Biochemist: Which surface of the target, a PanM family protein, does this 81-residue minibinder cover?

Structural biologist: A patch built largely from loops and strands, with hydrophobic side chains flanked by charged ones. The binder's second and third helices lie across it. All structures here are computed, as is every judgement of whether a swap raises, lowers or preserves binding.

Biochemist: The target's sequence is: MVKANAKTLEEQPSWLVDLHKIYTEGFVASPASFPASFENAPDFIDETLMQPNCWFAGALFNDHLLGAVLVTETANSWQLSCLNVRKVTQRRGVATRLLTLLAAQAEENSLPLCITKVENNAAVEALVGKLATIINQ

The starting binder, our first baseline, is: SASEIMSEAIETIRRILSDPNPPIEAVSASILFLLEFLDENAGQEGEDAITDEQRRQGSELFSELMARFEELEARERRAAQ

In silico complex, binder last:
Amino acid sequence: MVKANAKTLEEQPSWLVDLHKIYTEGFVASPASFPASFENAPDFIDETLMQPNCWFAGALFNDHLLGAVLVTETANSWQLSCLNVRKVTQRRGVATRLLTLLAAQAEENSLPLCITKVENNAAVEALVGKLATIINQ
Amino acid sequence: SASEIMSEAIETIRRILSDPNPPIEAVSASILFLLEFLDENAGQEGEDAITDEQRRQGSELFSELMARFEELEARERRAAQ
Repeated sequence: MVKANAKTLEEQPSWLVDLHKIYTEGFVASPASFPASFENAPDFIDETLMQPNCWFAGALFNDHLLGAVLVTETANSWQLSCLNVRKVTQRRGVATRLLTLLAAQAEENSLPLCITKVENNAAVEALVGKLATIINQ
Repeated sequence: SASEIMSEAIETIRRILSDPNPPIEAVSASILFLLEFLDENAGQEGEDAITDEQRRQGSELFSELMARFEELEARERRAAQ
């Protein structure tokens, strides 16, 4: 797992390319799962990276980001949204691995990890039930 | 053995990549195999474990397969237009 913010993506431009691929696929597959103010992945990514309390947690395999989730830091928790996995690697445990590692990091920072339910998603529900440290809000 | 399986996989994947128009399913299956197999064998040691050279080759092939998959997907999108 890697933390992808404006600074790290400047150092690793290939991860920014991968983020665009992940979220372009996500906007095609489920546009309603994104805030309505964003029409496309570039706008979503650019606006997110301008926020100092927002960053992407990326699942890195062999120098490729295969999945990402938006982390919004609050005083009391890390809020997760927009969990997306590259189409080619979906249903292969990328999301589970990403959330498992992210939960461990949030615990190391003494913060609860919260996930916002955007739609009824059986895969996400199964994952949350398996990871007792993630709070489904 | 893991080393023998990886040797055969590398050979097969190189054949797929040498094809100018491989089935997209063959490319995606190769990506998924490498994702799972390299992950399962990441820390293994011993006589039958995959070698450092095989890890390097697998990583290189994974990147090539990802690029090829994107090309094939883009081609399919253009054909649907």

Is Ser63Glu predicted to weaken or strengthen the binder's grip?

Structural biologist: Weaken it. Ser63, on the third helix, hydrogen-bonds to the target's His64. With glutamate, no reliable pose emerges, perhaps because a longer, charged side chain fits poorly there.

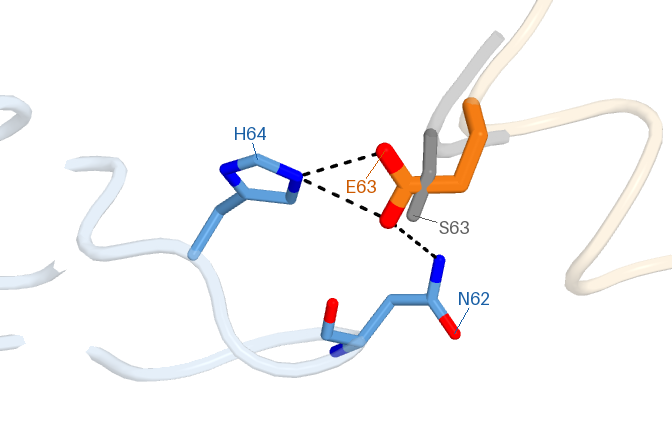
Ser63Glu near target Asn62 and His64, with the old side chain gray, the new one orange and target residues blue. Throughout, dashed lines are the polar contacts of just the one model drawn; the description keeps to bonds found in a majority of the models.

Biochemist: What is the computed verdict on Glu70Ala: help, hindrance or neither?

Structural biologist: A hindrance. Glu70, further along that helix, rests against the target's Lys21 and forms salt bridges with it and Arg86. Alanine cannot pair with either, which probably explains why the complex becomes uncertain.

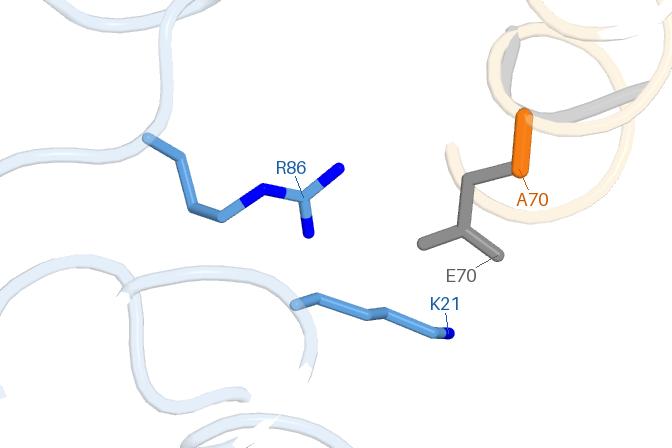
Glu70Ala laid onto the baseline pose, with target Lys21 and Arg86.

Biochemist: Is the predicted effect of Phe69Tyr on affinity positive, negative or null?

Structural biologist: Positive, so it enters the baseline. Both rings sit against the target's Val88 from the third helix. The added hydroxyl finds no evident partner, so the contacts leave the gain unexplained.

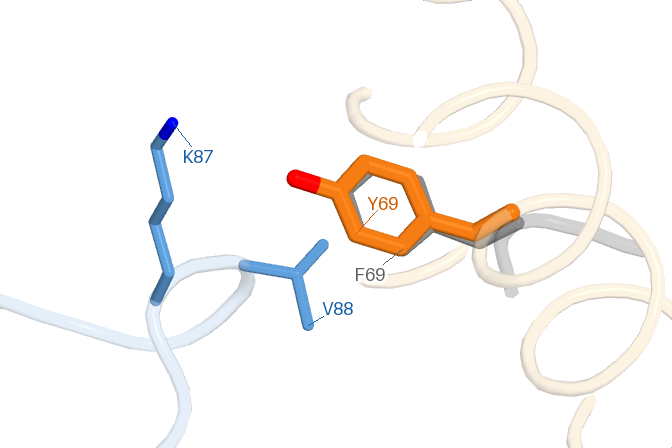
Phe69Tyr beside target Lys87 and Val88.

Biochemist: Is Phe62His modelled as affinity-enhancing, affinity-reducing or neutral?

Structural biologist: Strongly affinity-reducing. The binder's Phe62, on the third helix, nestles among the target's Phe61, Asn62, His64 and Leu66. Histidine gives no dependable pose; its smaller, more polar ring is presumably a poor match for this partly hydrophobic site.

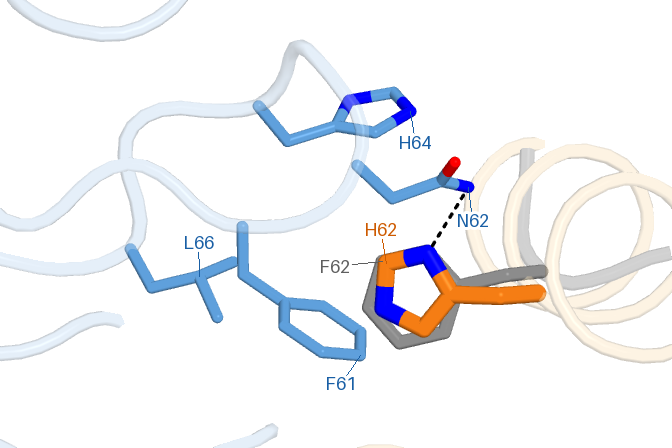
Phe62His among target Phe61, Asn62, His64 and Leu66.

Biochemist: Should we expect a weaker or stronger grip from Glu36Asn/Met66Ile/Glu70Arg?

Structural biologist: Much weaker. In the baseline, Glu36 on the second helix pairs with the target's Arg92, and Met66 on the third touches its Val88. The variant cannot be placed with confidence. It removes acids and puts arginine opposite the target's Lys21 and Arg86, which could repel it, but no single swap can be blamed.

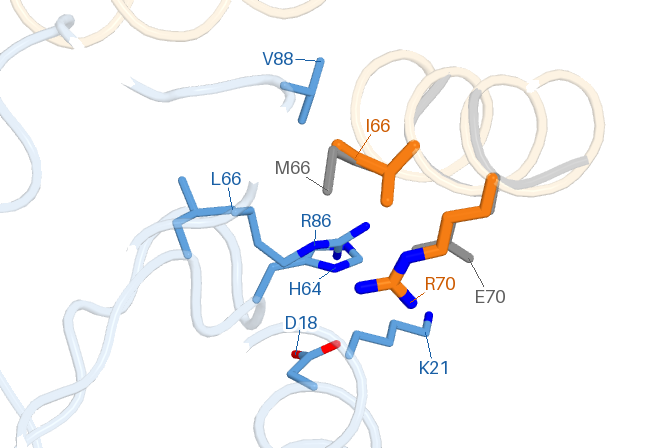
Glu70Arg and Met66Ile laid onto the baseline pose, with target Asp18, Lys21, His64, Leu66, Arg86 and Val88.

Biochemist: Does Ser59Glu help or hinder predicted binding?

Structural biologist: It hinders greatly. Ser59, on the third helix, hydrogen-bonds to the target's Asn62, including through the backbone. Glutamate makes no lasting contact, the binder shifts, and its Phe62 leaves Asn62. Repulsion from the target's neighbouring Asp63 is a plausible cause.

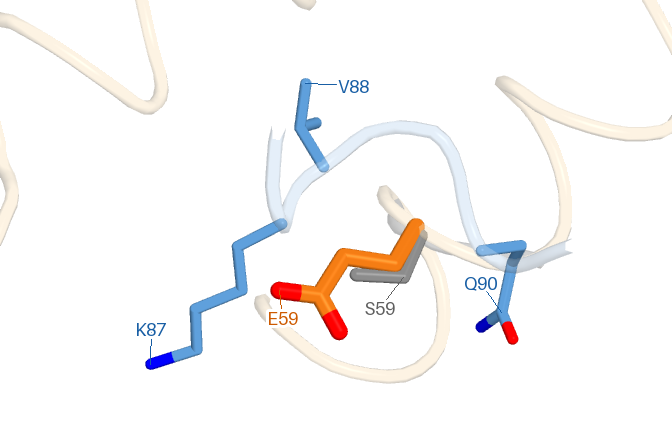
Ser59Glu with the old binder laid onto the new pose, showing target Lys87, Val88 and Gln90.

Biochemist: What is the expected effect of Phe62Trp on affinity?

Structural biologist: Negative. Tryptophan touches the same target residues as phenylalanine, but the binder's Ser63 loses its hydrogen bond to the target's His64. The larger ring may disturb the fit next door.

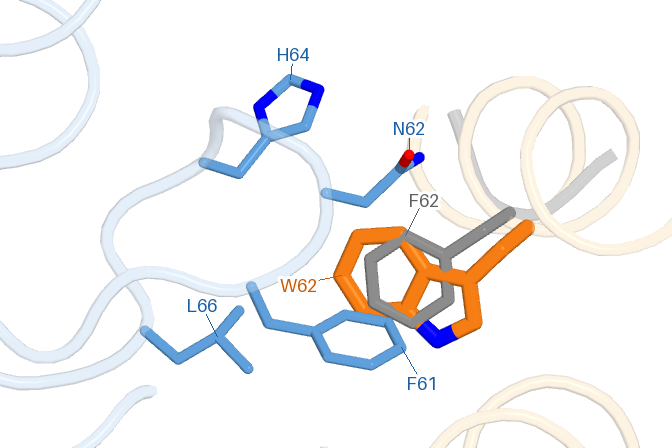
Phe62Trp with target Phe61, Asn62, His64 and Leu66.

Biochemist: How do the predictions classify Met66Ser/Tyr69Asn/Glu70Pro?

Structural biologist: As sharply affinity-reducing, with no trustworthy pose. Side chains that cover the target's Val88 become small and polar, the acid facing its Lys21 and Arg86 disappears, and proline may distort the third helix. This trial cannot separate those effects.

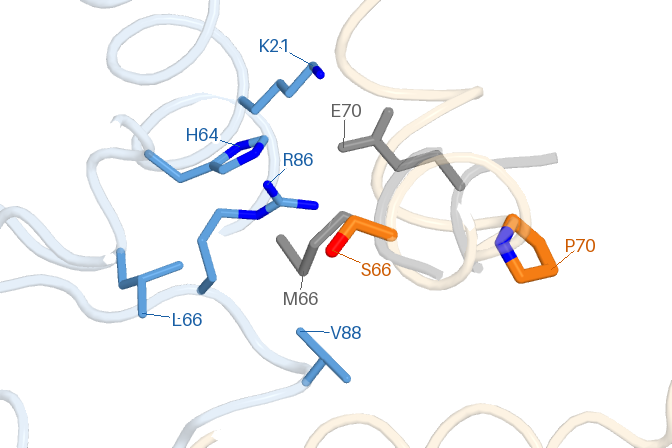
Met66Ser and Glu70Pro laid onto the baseline pose, with target Lys21, His64, Leu66, Arg86 and Val88.

Biochemist: Does Met66Phe loosen or tighten the modelled grip?

Structural biologist: It loosens it greatly. Methionine lies against the target's Val88, whereas phenylalanine yields no convincing complex. Hydrophobicity alone seems insufficient: a flexible chain may fit where a rigid ring cannot.

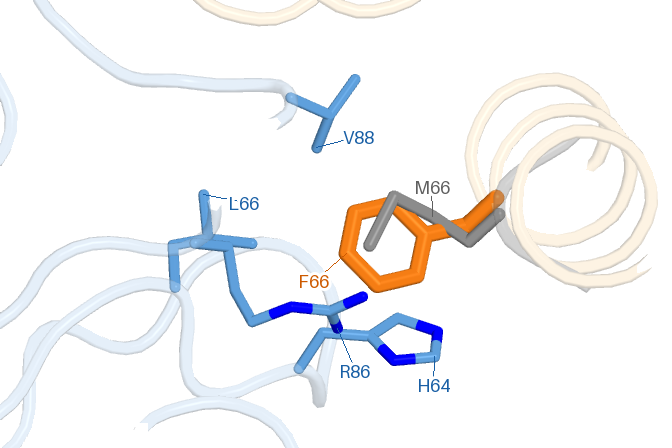
Met66Phe near target His64, Leu66, Arg86 and Val88.

Biochemist: And the computed verdict on Tyr69Asp?

Structural biologist: A hindrance. Aspartate still reaches the target's Val88, but a small, charged group probably covers it less well than a ring. Further away, the target's Asn62 loses its backbone hydrogen bond with the binder's Ser59 and its contact with Phe62.

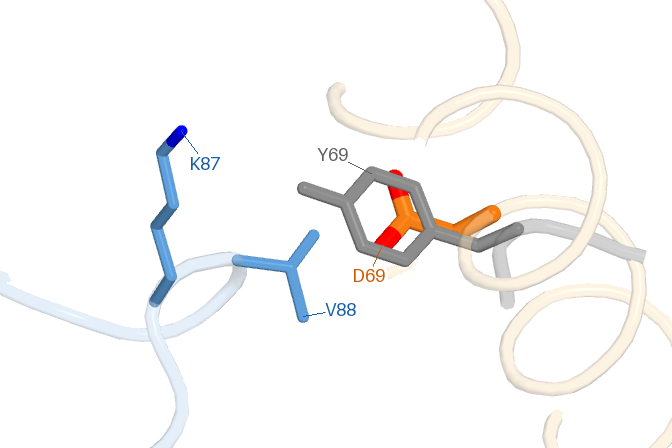
Tyr69Asp beside target Lys87 and Val88.

Biochemist: Is the predicted effect of Ser59Lys positive, negative or null?

Structural biologist: Positive, and it joins the baseline. Lysine gives up serine's hydrogen bonds, lies along the target's Asn62 and Asp63, and forms a salt bridge with Asp63. The gain comes even though the binder's Leu38 and Phe62 lose touch with the target's Phe61. Given glutamate's result here, charge complementarity is the likely reason.

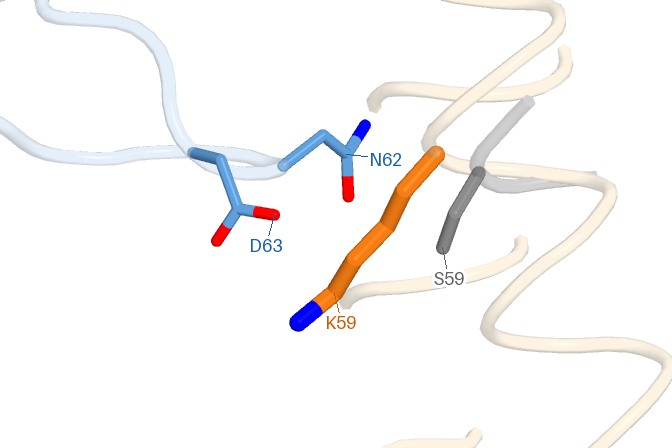
Ser59Lys with target Asn62 and Asp63.

Biochemist: Which class does Leu38Gly fall into, by prediction?

Structural biologist: Affinity-reducing. Leu38, on the second helix, now leans on the target's Asn62, and glycine keeps no steady contact. The cost may come from that lost packing or from glycine's tendency to destabilize helices.

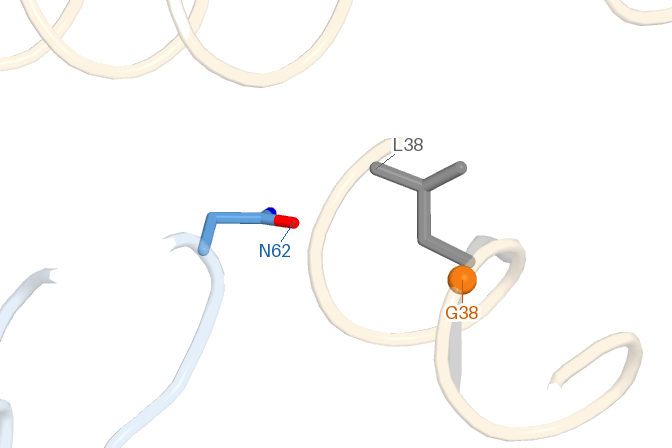
Leu38Gly near target Asn62.

Biochemist: Is Ala42Glu/Asp52Pro/Glu70Asp expected to weaken or strengthen the grip?

Structural biologist: Strengthen it, and all three swaps enter the baseline. Binder positions 42, in a loop, and 52, in the third helix, have no stable target contact before or after. Asp70 keeps the salt bridges to the target's Lys21 and Arg86, but stops packing against Lys21 and sits near its like-charged Glu25. The binder's Lys59 also loses its packing against target Asp63, and its Glu73 no longer pairs with target Lys87. These contacts don't explain the gain, and no one swap can take the credit.

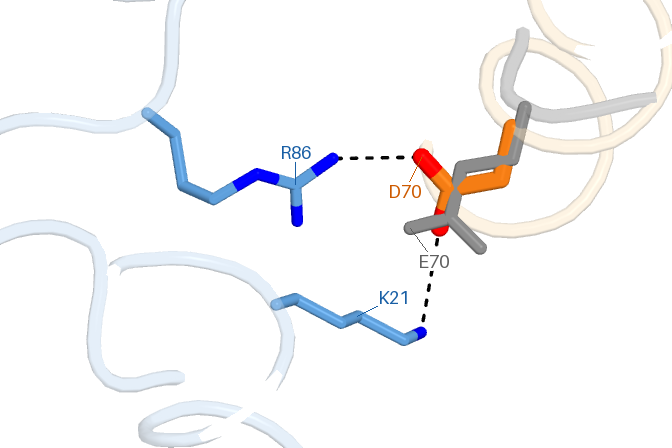
Glu70Asp with target Lys21 and Arg86.

Biochemist: Is Leu32His/Glu36Asp/Gly58Ser a predicted help or hindrance?

Structural biologist: A major hindrance. Leu32, on the second helix, sits against the target's Thr89 and Arg92. Histidine keeps Arg92 and trades Thr89 for a hydrogen bond to the backbone of target Val88. Asp36 still pairs with Arg92, and binder position 58 stays out of contact. The binder's Leu35 gains packing on Arg92, and its Leu38 and Phe62 regain target Phe61, while its Ser63 stops packing against target His64. New contacts evidently guarantee nothing, and the swap responsible is unclear.

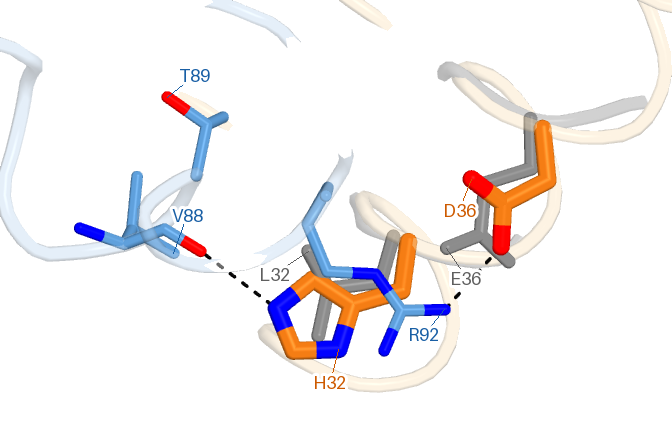
Leu32His and Glu36Asp with target Val88, Thr89 and Arg92.

Biochemist: What effect is Asp39Glu computed to have on affinity?

Structural biologist: A negative one. Either acid forms a salt bridge from the second helix to the target's Arg97, so the contacts offer no explanation. The shorter side chain may simply hold that pair in better geometry.

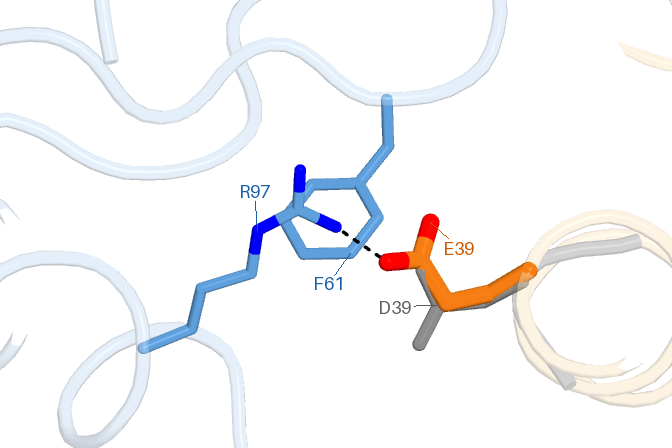
Asp39Glu near target Phe61 and Arg97.

Biochemist: How is Phe62Trp classified when modelled on the current baseline?

Structural biologist: As strongly affinity-reducing. Tryptophan keeps the target's His64 and Leu66 and exchanges its Asn62 for Phe61, while the binder's Ser63 no longer packs against His64. Again, the extra bulk seems to unsettle the neighbouring serine.

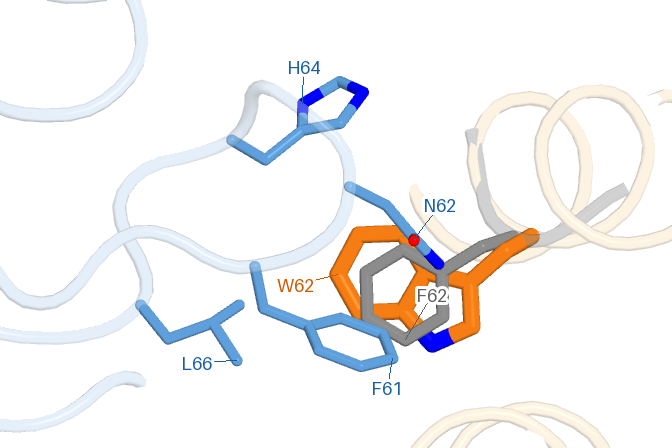
Phe62Trp among target Phe61, Asn62, His64 and Leu66.

Biochemist: Does Leu38Met/Phe62Met/Tyr69Leu weaken or strengthen the predicted grip?

Structural biologist: It weakens it greatly, leaving no credible pose. Leu38 by now only grazes the target's Asn62, but Phe62 contacts its Asn62, His64 and Leu66, and Tyr69 covers its Val88. Losing both rings is a plausible cause, though the swaps are not tested separately.

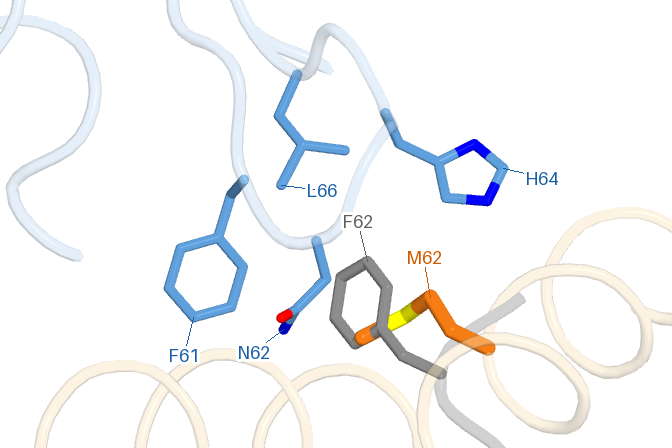
Phe62Met with target Phe61, Asn62, His64 and Leu66.

Biochemist: What verdict do the predictions give on Ser63Ile?

Structural biologist: A large hindrance. Serine both touches and hydrogen-bonds to the target's His64; isoleucine only touches it. The binder's Phe62 loses His64, and its Lys59 exchanges the salt bridge with target Asp63 for a backbone hydrogen bond to target Asn62. Together with glutamate's result, this suggests the site needs a small hydrogen-bonding group.

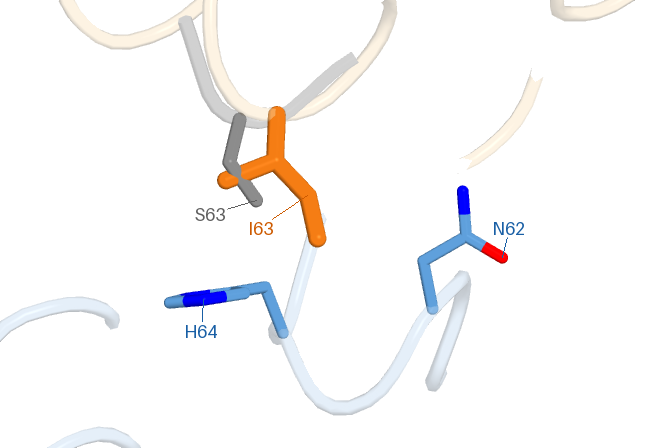
Ser63Ile near target Asn62 and His64.

Biochemist: Which design comes out best overall?

Structural biologist: The one carrying Ala42Glu/Asp52Pro/Ser59Lys/Phe69Tyr/Glu70Asp. It is predicted to bind far better than the start, with a confidently modelled interface.

Its sequence is: SASEIMSEAIETIRRILSDPNPPIEAVSASILFLLEFLDENEGQEGEDAITPEQRRQGKELFSELMARYDELEARERRAAQ

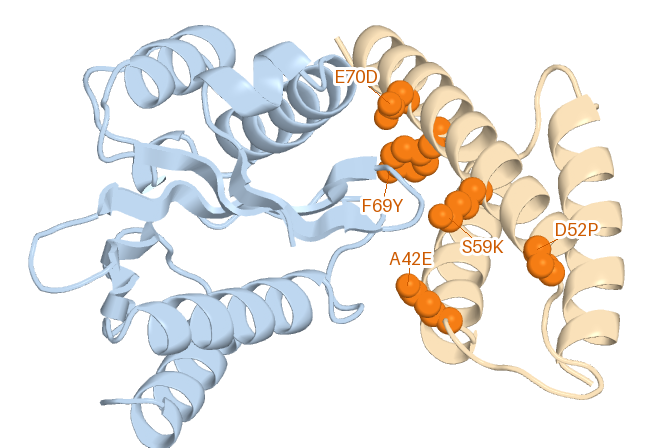
The whole final complex, with the target pale blue, the binder pale orange and side chains that differ from the start as orange spheres.

Biochemist: So what does this target want from a binder?

Structural biologist: The predictions favor closely fitted packing bordered by complementary charges. On the binder's third helix, they prefer phenylalanine at 62 against the target's Asn62, His64 and Leu66, and a small serine at 63 to hydrogen-bond with His64. The target's Val88 is best covered by flexible Met66 and aromatic Tyr69. From the second helix, Ile31, Leu32 and Leu35 add hydrophobic contact with the target's Val88, Thr89 and Phe61, though none is tested alone.

Around that core, the predictions favor lysine at binder position 59 facing the target's Asp63, an acid at 70 facing its Lys21 and Arg86, and aspartate over glutamate at 39 facing its Arg97. The binder's Glu36 pairs with target Arg92, but is only changed alongside other swaps.

They argue against histidine or tryptophan at binder position 62, bulkier side chains at 63, phenylalanine at 66, glutamate at 59, aspartate at 69, glycine at 38 and removing the acid at 70.